# A minibinder against a bacterial plasmid stabilization protein

The starting design was an 85-residue minibinder set against a bacterial plasmid stabilization protein. All structures and binding outcomes described here were computed, not measured.

Target sequence: MRYEIILAPEAVEDLRRLRANVRASVRDAIERHLRHEPARESKSRIKHLRGLRRPQYRLRVDEIRVYYDVSEETVEVLAIIPKSDSDAWLRETGEPAS

Starting design: MWKEEFRRELEEIYRDFGLKDVDDFYRQAVAHIESEEPGSFAFFLFDFIESNPQFGGLSKEKYHELMLRLVKVMAKFKKEYEREQ

Modelled complex:
Amino acid sequence: MRYEIILAPEAVEDLRRLRANVRASVRDAIERHLRHEPARESKSRIKHLRGLRRPQYRLRVDEIRVYYDVSEETVEVLAIIPKSDSDAWLRETGEPAS
Amino acid sequence: MWKEEFRRELEEIYRDFGLKDVDDFYRQAVAHIESEEPGSFAFFLFDFIESNPQFGGLSKEKYHELMLRLVKVMAKFKKEYEREQ
């Protein structure tokens, strides 16, 4: 089953801010890993963020973290941010489960 | 044939957003849908929109609405294309 990628407005702005080579790497990783098995956790790549309703998952791309939600046929990318900014972003934006 | 209906739906979207020259987008979108290893529609759209100055005047909200509508219509007609293969 193939998932369609949706970029939230903030993720579009995040992509614009990336250097071209970093943006290409992030694009390749999203295309490679999120279009077929976006919820398949791995030790170093995809993590399910248990305890949160939103974002549900994180994809690691070198020093960049891609936060996203998965629905029936869609992956919505919410943020594409440096590791160093991720804790603050999660505190400000994360929605707890239940 | 899916292409004529696809073009009509693109024309409606372009009209709703006050955009011009749907033919350029249409040709590139058809080529993307028919390619052997197409990338996601979101990145196709990001590349197209970032390279075309007419989209620079859209508010953040309108930009997001446009992206969603275009992804949805491309996904719809990708399925139609695949059904015909």
């Amino acid at each position: 089953m193939r998932y369609e990628i949706i970029l939230a407005p903030e993720a579009v702005e995040d992509l614009r801010r990336l250097r071209a080579n970093v943006r290409a790497s992030v694009r390749d990783a999203i295309e490679r890993h999120l279009r077929h098995e976006p919820a398949r956790e791995s030790k170093s790549r995809i993590k399910h963020l248990r305890g949160l309703r939103r974002p549900q998952y994180r994809l690691r791309v070198d020093e960049i973290r891609v936060y996203y939600d998965v629905s029936e046929e869609t992956v919505e990318v919410l943020a594409i941010i440096p590791k160093s900014d991720s804790d603050a972003w999660l505190r400000e934006t994360g929605e707890p489960a239940s | 044939m899916w292409k004529e209906e696809f073009r009509r739906e693109l024309e409606e979207i372009y009209r709703d957003f006050g955009l011009k020259d749907v033919d350029d987008f249409y040709r590139q979108a058809v080529a993307h849908i028919e390619s052997e290893e197409p990338g996601s529609f979101a990145f196709f759209l990001f590349d197209f929109i970032e390279s075309n100055p007419q989209f620079g005047g859209l508010s953040k909200e309108k930009y997001h609405e446009l992206m969603l509508r275009l992804v949805k219509v491309m996904a719809k007609f990708k399925k139609e294309y695949e059904r015909e293969q």

The binder lay across a target strand (E4 to L7) and the helical surface beside it. A binder loop carrying P38 and S40 hydrogen-bonded to target R35 and E31. From binder helix 3, F41, A42, F43 and F46 rested against the strand and helices, while D47 and E50 formed salt bridges with target R27 and R16. Helix 4 ran past target V12, P9, I6 and E4.

Each mutant was made from the baseline, meaning the best design up to that point, and compared with it.

## S40->W

Binder S40, in the loop before helix 3, touched target I5 and R35 and hydrogen-bonded to E31 through both backbone and side chain. With tryptophan there, predicted affinity was far lower. The mutant could not be placed reliably on the target. The indole was probably too large for the site, and it also removed the hydroxyl that bonded to E31.

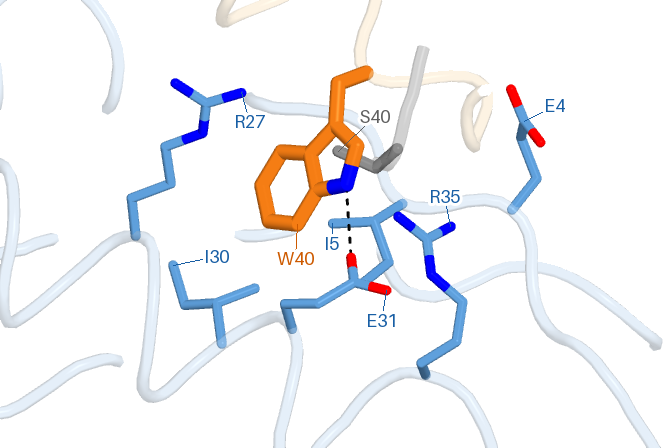
Binder S40->W near target I5, E31 and R35, with the old side chain in gray, the new one in orange and target residues in blue. Only one of the repeated predictions is pictured each time, with dashes for its possible hydrogen bonds; only those that persist from model to model count as bonds in the text.

## F43->E

Binder F43, on helix 3, sat among target L7, L15, I30, R27 and E31. Glutamate was predicted to be very harmful, and no dependable binding arrangement emerged. It likely put a negative charge into a largely hydrophobic pocket, close to the acidic E31.

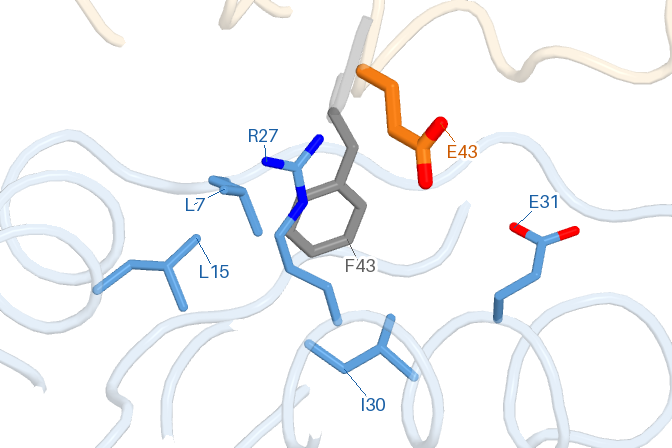
Binder F43->E among target L7, L15, R27, I30 and E31.

## F43->V

This substitution exchanged the same ring, which reached target L7, L15 and I30, for a small, branched hydrophobic group. The mutant was expected to be a much weaker binder. Its position on the target was uncertain. Hydrophobicity alone seemed insufficient, presumably because valine was too short to span the pocket.

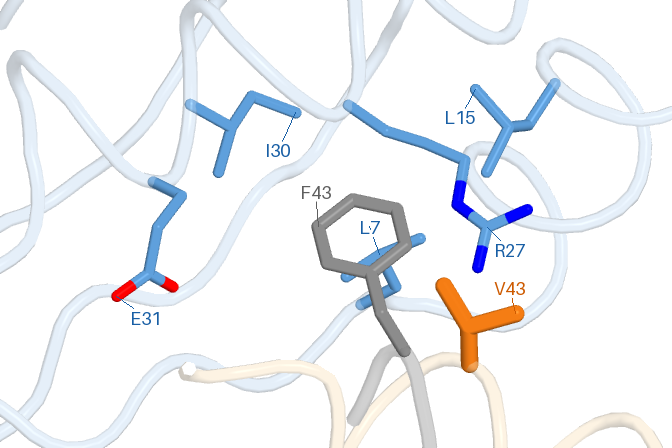
Binder F43->V with target L7, L15, R27 and I30.

## S40->N

Asparagine, a larger polar residue, replaced the binder serine that bonded to target E31 and lay against I5 and R35. Predicted affinity fell sharply, and the modelling did not settle on a trustworthy complex. An amide can donate hydrogen bonds, but its extra length and different geometry may not have suited this loop position.

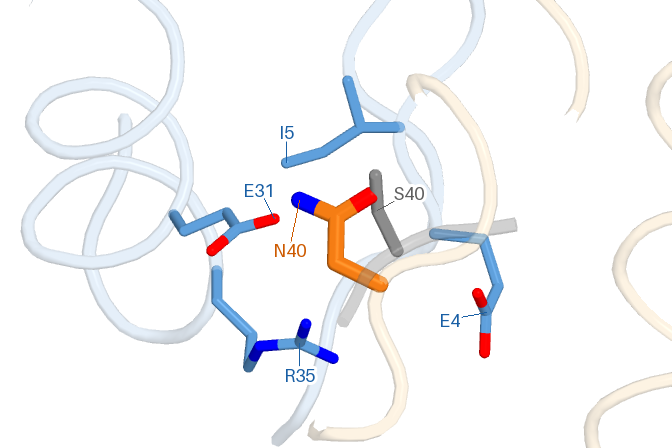
Binder S40->N beside target I5, E31 and R35.

## F43->M and D47->N

Both substitutions were on binder helix 3, where F43 occupied the pocket around target L15 and I30 and D47 paired with target R27. Together they were predicted to be very harmful, leaving no reliable bound structure. Methionine lacks a flat ring and asparagine cannot form a salt bridge, so either could have been responsible.

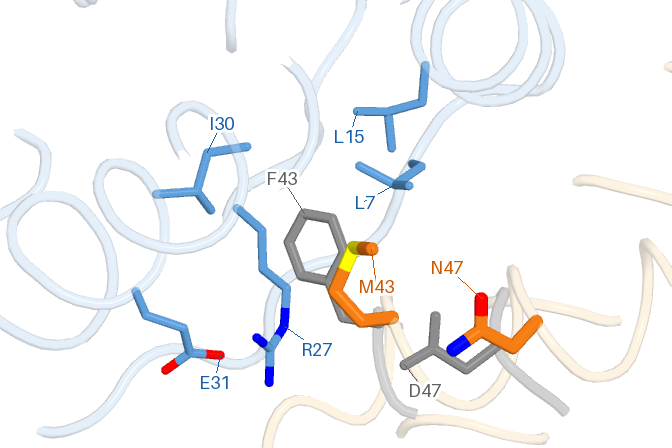
Binder F43->M and D47->N near target L7, L15, R27 and I30.

## K60->L and H64->Y

On binder helix 4, K60 touched target P9 and formed a salt bridge with E10, while H64 touched only P9. This mutant was expected to be a stronger binder and became the baseline.

L60 gave up the salt bridge but lay against target P9, V12 and E13. Y64 extended over L7, A8 and P9 and hydrogen-bonded to E76. Broader nonpolar contact and the new bond plausibly outweighed the lost charge pair, although neither substitution was tested alone.

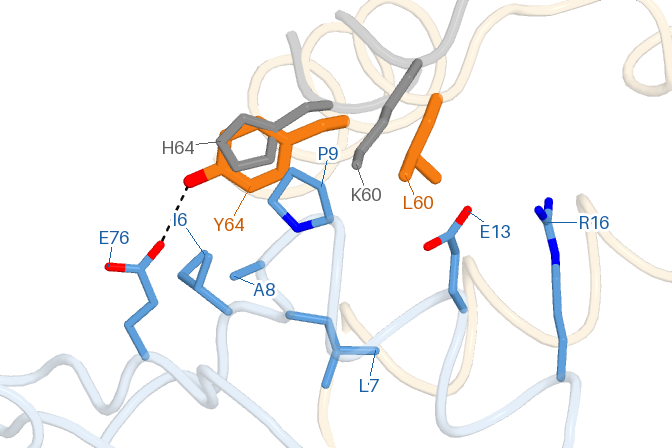
Binder K60->L and H64->Y near target L7, A8, P9, E13 and E76.

## F44->Y and L60->F

Binder F44, on helix 3, had no consistent contact with the target, whereas L60 covered target P9, V12 and E13. Predicted affinity was lower for the pair, so the baseline was kept.

Y44 likewise made no lasting contact, and F60 touched the same residues as leucine. Binder Y64, however, lost its contact with target L7 and its bond to E76. The bulkier F60 may have shifted helix 4, though an indirect effect of Y44 was also possible.

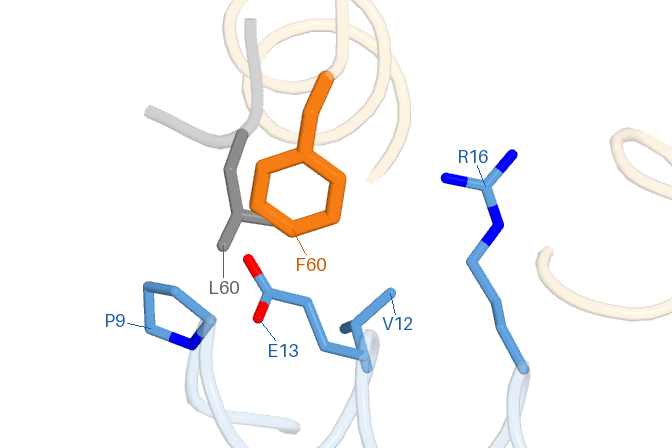
Binder L60->F beside target P9, V12, E13 and R16.

## S40->T and L60->M

These substitutions added a methyl group to binder S40, which bonded to target E31, and put an unbranched chain in place of L60, which lay on target P9, V12 and E13. The combination was predicted to be harmful and was dropped.

T40 kept the bonds to E31 and hydrogen-bonded to R35 instead of resting against it, while M60 lost P9. Binder K79 regained a salt bridge to target E73 seen in the starting design, but binder A42, Y64 and V71 lost their links to I5, E76 and I6, respectively. This suggested a looser fit along the strand, attributable to neither change individually.

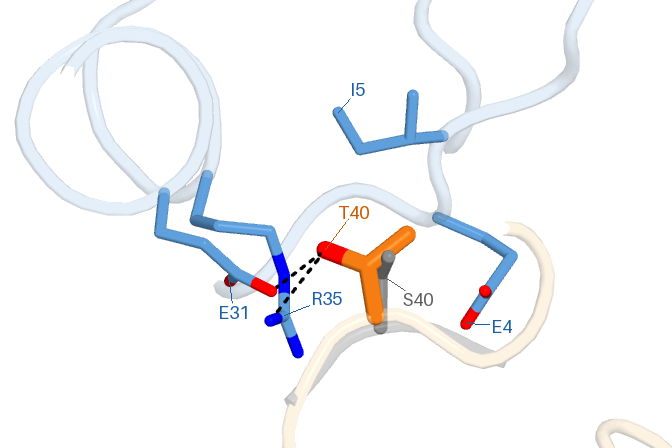
Binder S40->T next to target E4, I5, E31 and R35.

## F43->Y and D47->E

Binder F43, then touching target L15, R27, I30 and E31, gained a hydroxyl, and D47, the partner of target R27, was lengthened by one carbon. The mutant was expected to be a far weaker binder. No credible placement was found. Although both changes were conservative, the pocket may have had no room for a hydroxyl, or the longer acid may have met R27 poorly.

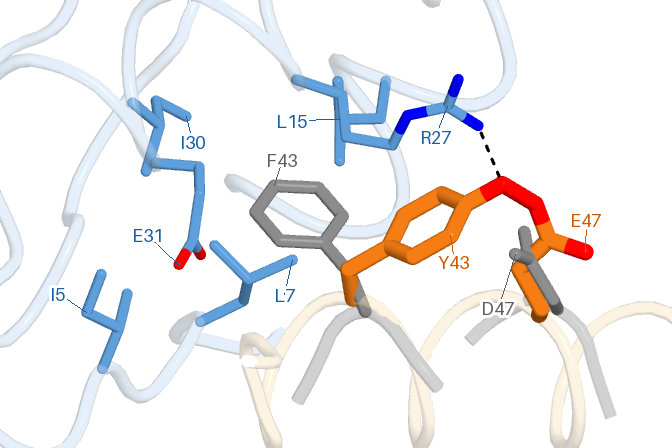
Binder F43->Y and D47->E near target L15, R27, I30 and E31.

## G39->P

Binder G39, in the loop between P38 and S40, only grazed target E31 and R35. Proline lowered predicted affinity and was not retained. It brushed the same residues and R27, so the contacts did not explain the result. Its ring may have restricted a backbone conformation that the loop needed.

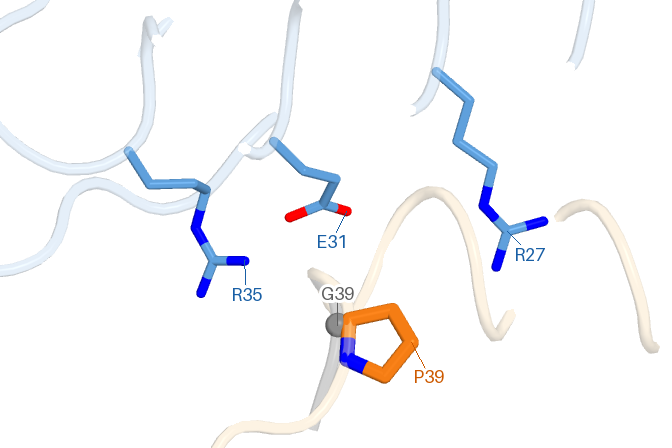
Binder G39->P near target R27, E31 and R35.

## F43->I

Isoleucine, hydrophobic and a little larger than valine, replaced the binder ring that contacted target L15, R27, I30 and E31. The substitution was predicted to be severely harmful. I43 touched only R27, and binder V71 lost contact with target E4 and I6. The branched chain apparently left the pocket unfilled, with effects that reached helix 4.

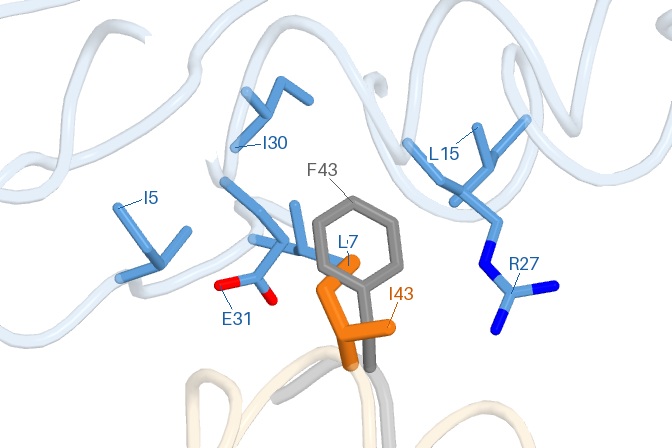
Binder F43->I with target L7, L15, R27, I30 and E31.

## P38->L and F46->M

The backbone of binder P38 hydrogen-bonded to target R35, and F46 on helix 3 spread across target V12, L15, R16 and R23. Predicted affinity for this mutant was much lower.

L38 lost the bond and only skimmed R2 and R35, while M46 retained just L15. Binder Y64 also lost target L7 and E76, and binder L68 lost I6. A less rigid loop, the missing aromatic face or both could have unsettled the interface.

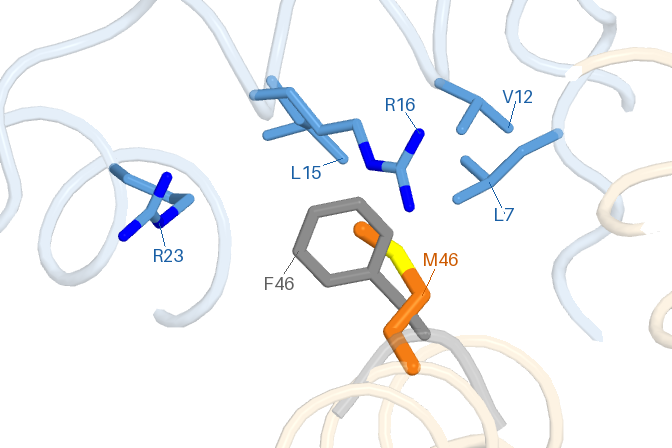
Binder F46->M among target V12, L15, R16 and R23.

## A42->D

Binder A42, near the start of helix 3, rested its methyl group against target I5 and L7. Aspartate was expected to make a much weaker binder, and the complex could not be modelled with confidence. A larger, charged group probably could not be buried against these hydrophobic strand residues.

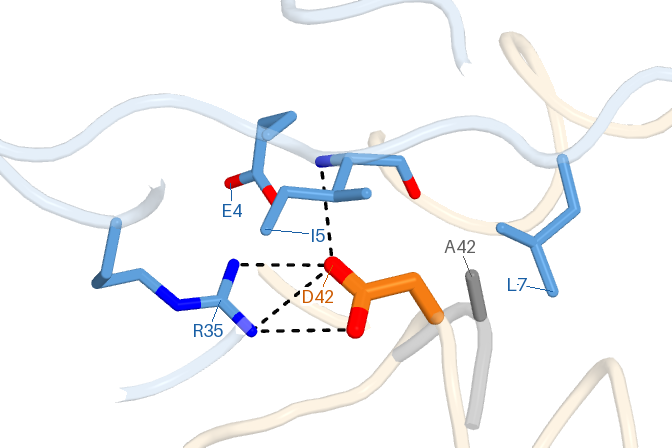
Binder A42->D facing target E4, I5 and L7.

## M67->Q

Binder M67, on helix 4, made only glancing contact with target L7 and V12. With glutamine, predicted affinity was far higher, and this mutant became the baseline.

Q67 lay against target I6 and L7 and hydrogen-bonded to the L7 backbone. The exposed edge of a strand offers backbone groups without partners. Glutamine, similar in length to methionine, likely satisfied one of these with its amide while adding close contact.

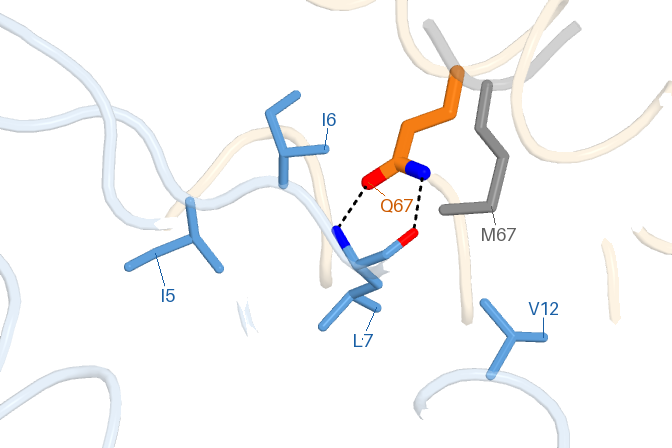
Binder M67->Q alongside target I6, L7 and V12.

## F41->W and Y64->T

Binder F41, on helix 3, touched target E4. Y64 by then covered target I6, L7, A8 and P9 and bonded to E76. The two substitutions together were predicted to be very harmful and were not carried forward.

W41 added backbone and side-chain hydrogen bonds to E4, but T64 reached only P9. Binder P38 lost its bond to target R35, F43 lost L7 and Q67 lost I6. Losing the tyrosine's reach was a plausible cause, though the larger W41 could also have displaced the binder.

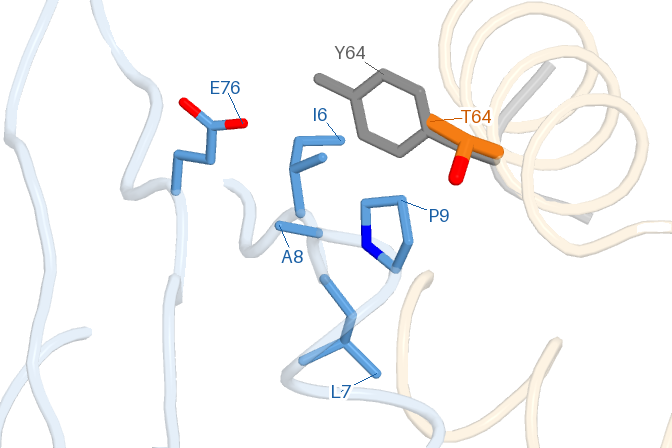
Binder Y64->T near target I6, L7, A8, P9 and E76.

## F43->Q and F46->L

This mutant replaced neighboring rings on binder helix 3: F43, against target L7, L15, R27 and I30, and F46, against L15, R16 and R23. It was expected to be a far weaker binder, and the baseline stood. Its bound position could not be established. A polar amide at 43 and a smaller side chain at 46 probably covered the surface around L15 poorly, but their effects could not be separated.

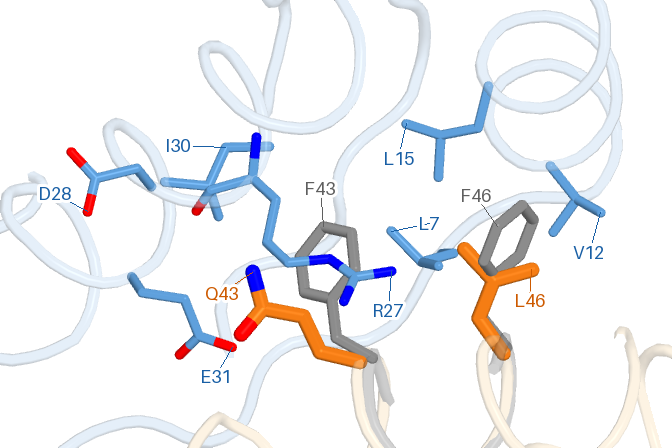
Binder F43->Q and F46->L, laid onto the earlier design's pose, near target L7, L15, R27 and I30.

## The final design

The best design carried K60->L, H64->Y and M67->Q, all on helix 4. Its predicted affinity was far higher than that of the starting design, and its interface was modelled with confidence.

Final sequence: MWKEEFRRELEEIYRDFGLKDVDDFYRQAVAHIESEEPGSFAFFLFDFIESNPQFGGLSLEKYYELQLRLVKVMAKFKKEYEREQ

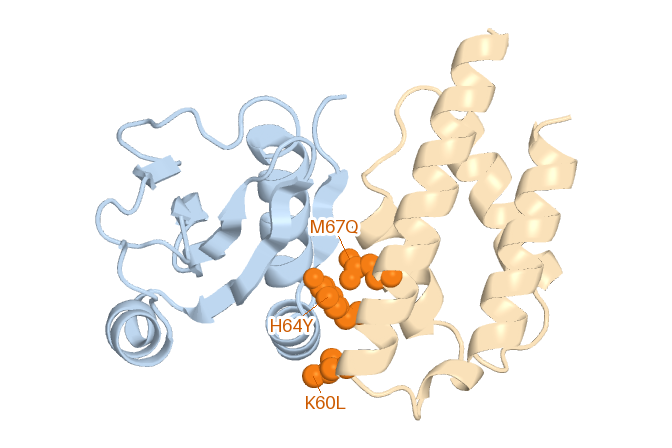
The whole final complex, with the target in pale blue, the binder in pale orange and the side chains that differ from the start as orange spheres.

## What this target wants from a binder

The predictions favored phenylalanine at binder position 43, in the pocket formed by target L7, L15, R27 and I30. Acidic or branched aliphatic replacements were very harmful in the models, as was every paired change that removed this residue. They also favored small residues nearby: alanine at 42 against target I5 and L7, serine at 40 bonding to E31, and glycine at 39. Charge at 42, bulk at 40 and proline at 39 were the things to avoid.

On helix 4, the clearest predicted gain came from glutamine at 67, bonding to the target L7 backbone. Leucine at 60, over target P9, V12 and E13, and tyrosine at 64, reaching the strand and E76, were favored as a pair.

The favored design also kept P38 bonded to target R35, aromatic F41 and F46 against E4 and the L15 surface, and acidic D47 and E50 opposite R27 and R16. The evidence for these was less direct, since E50 was never changed and the others were changed only in pairs.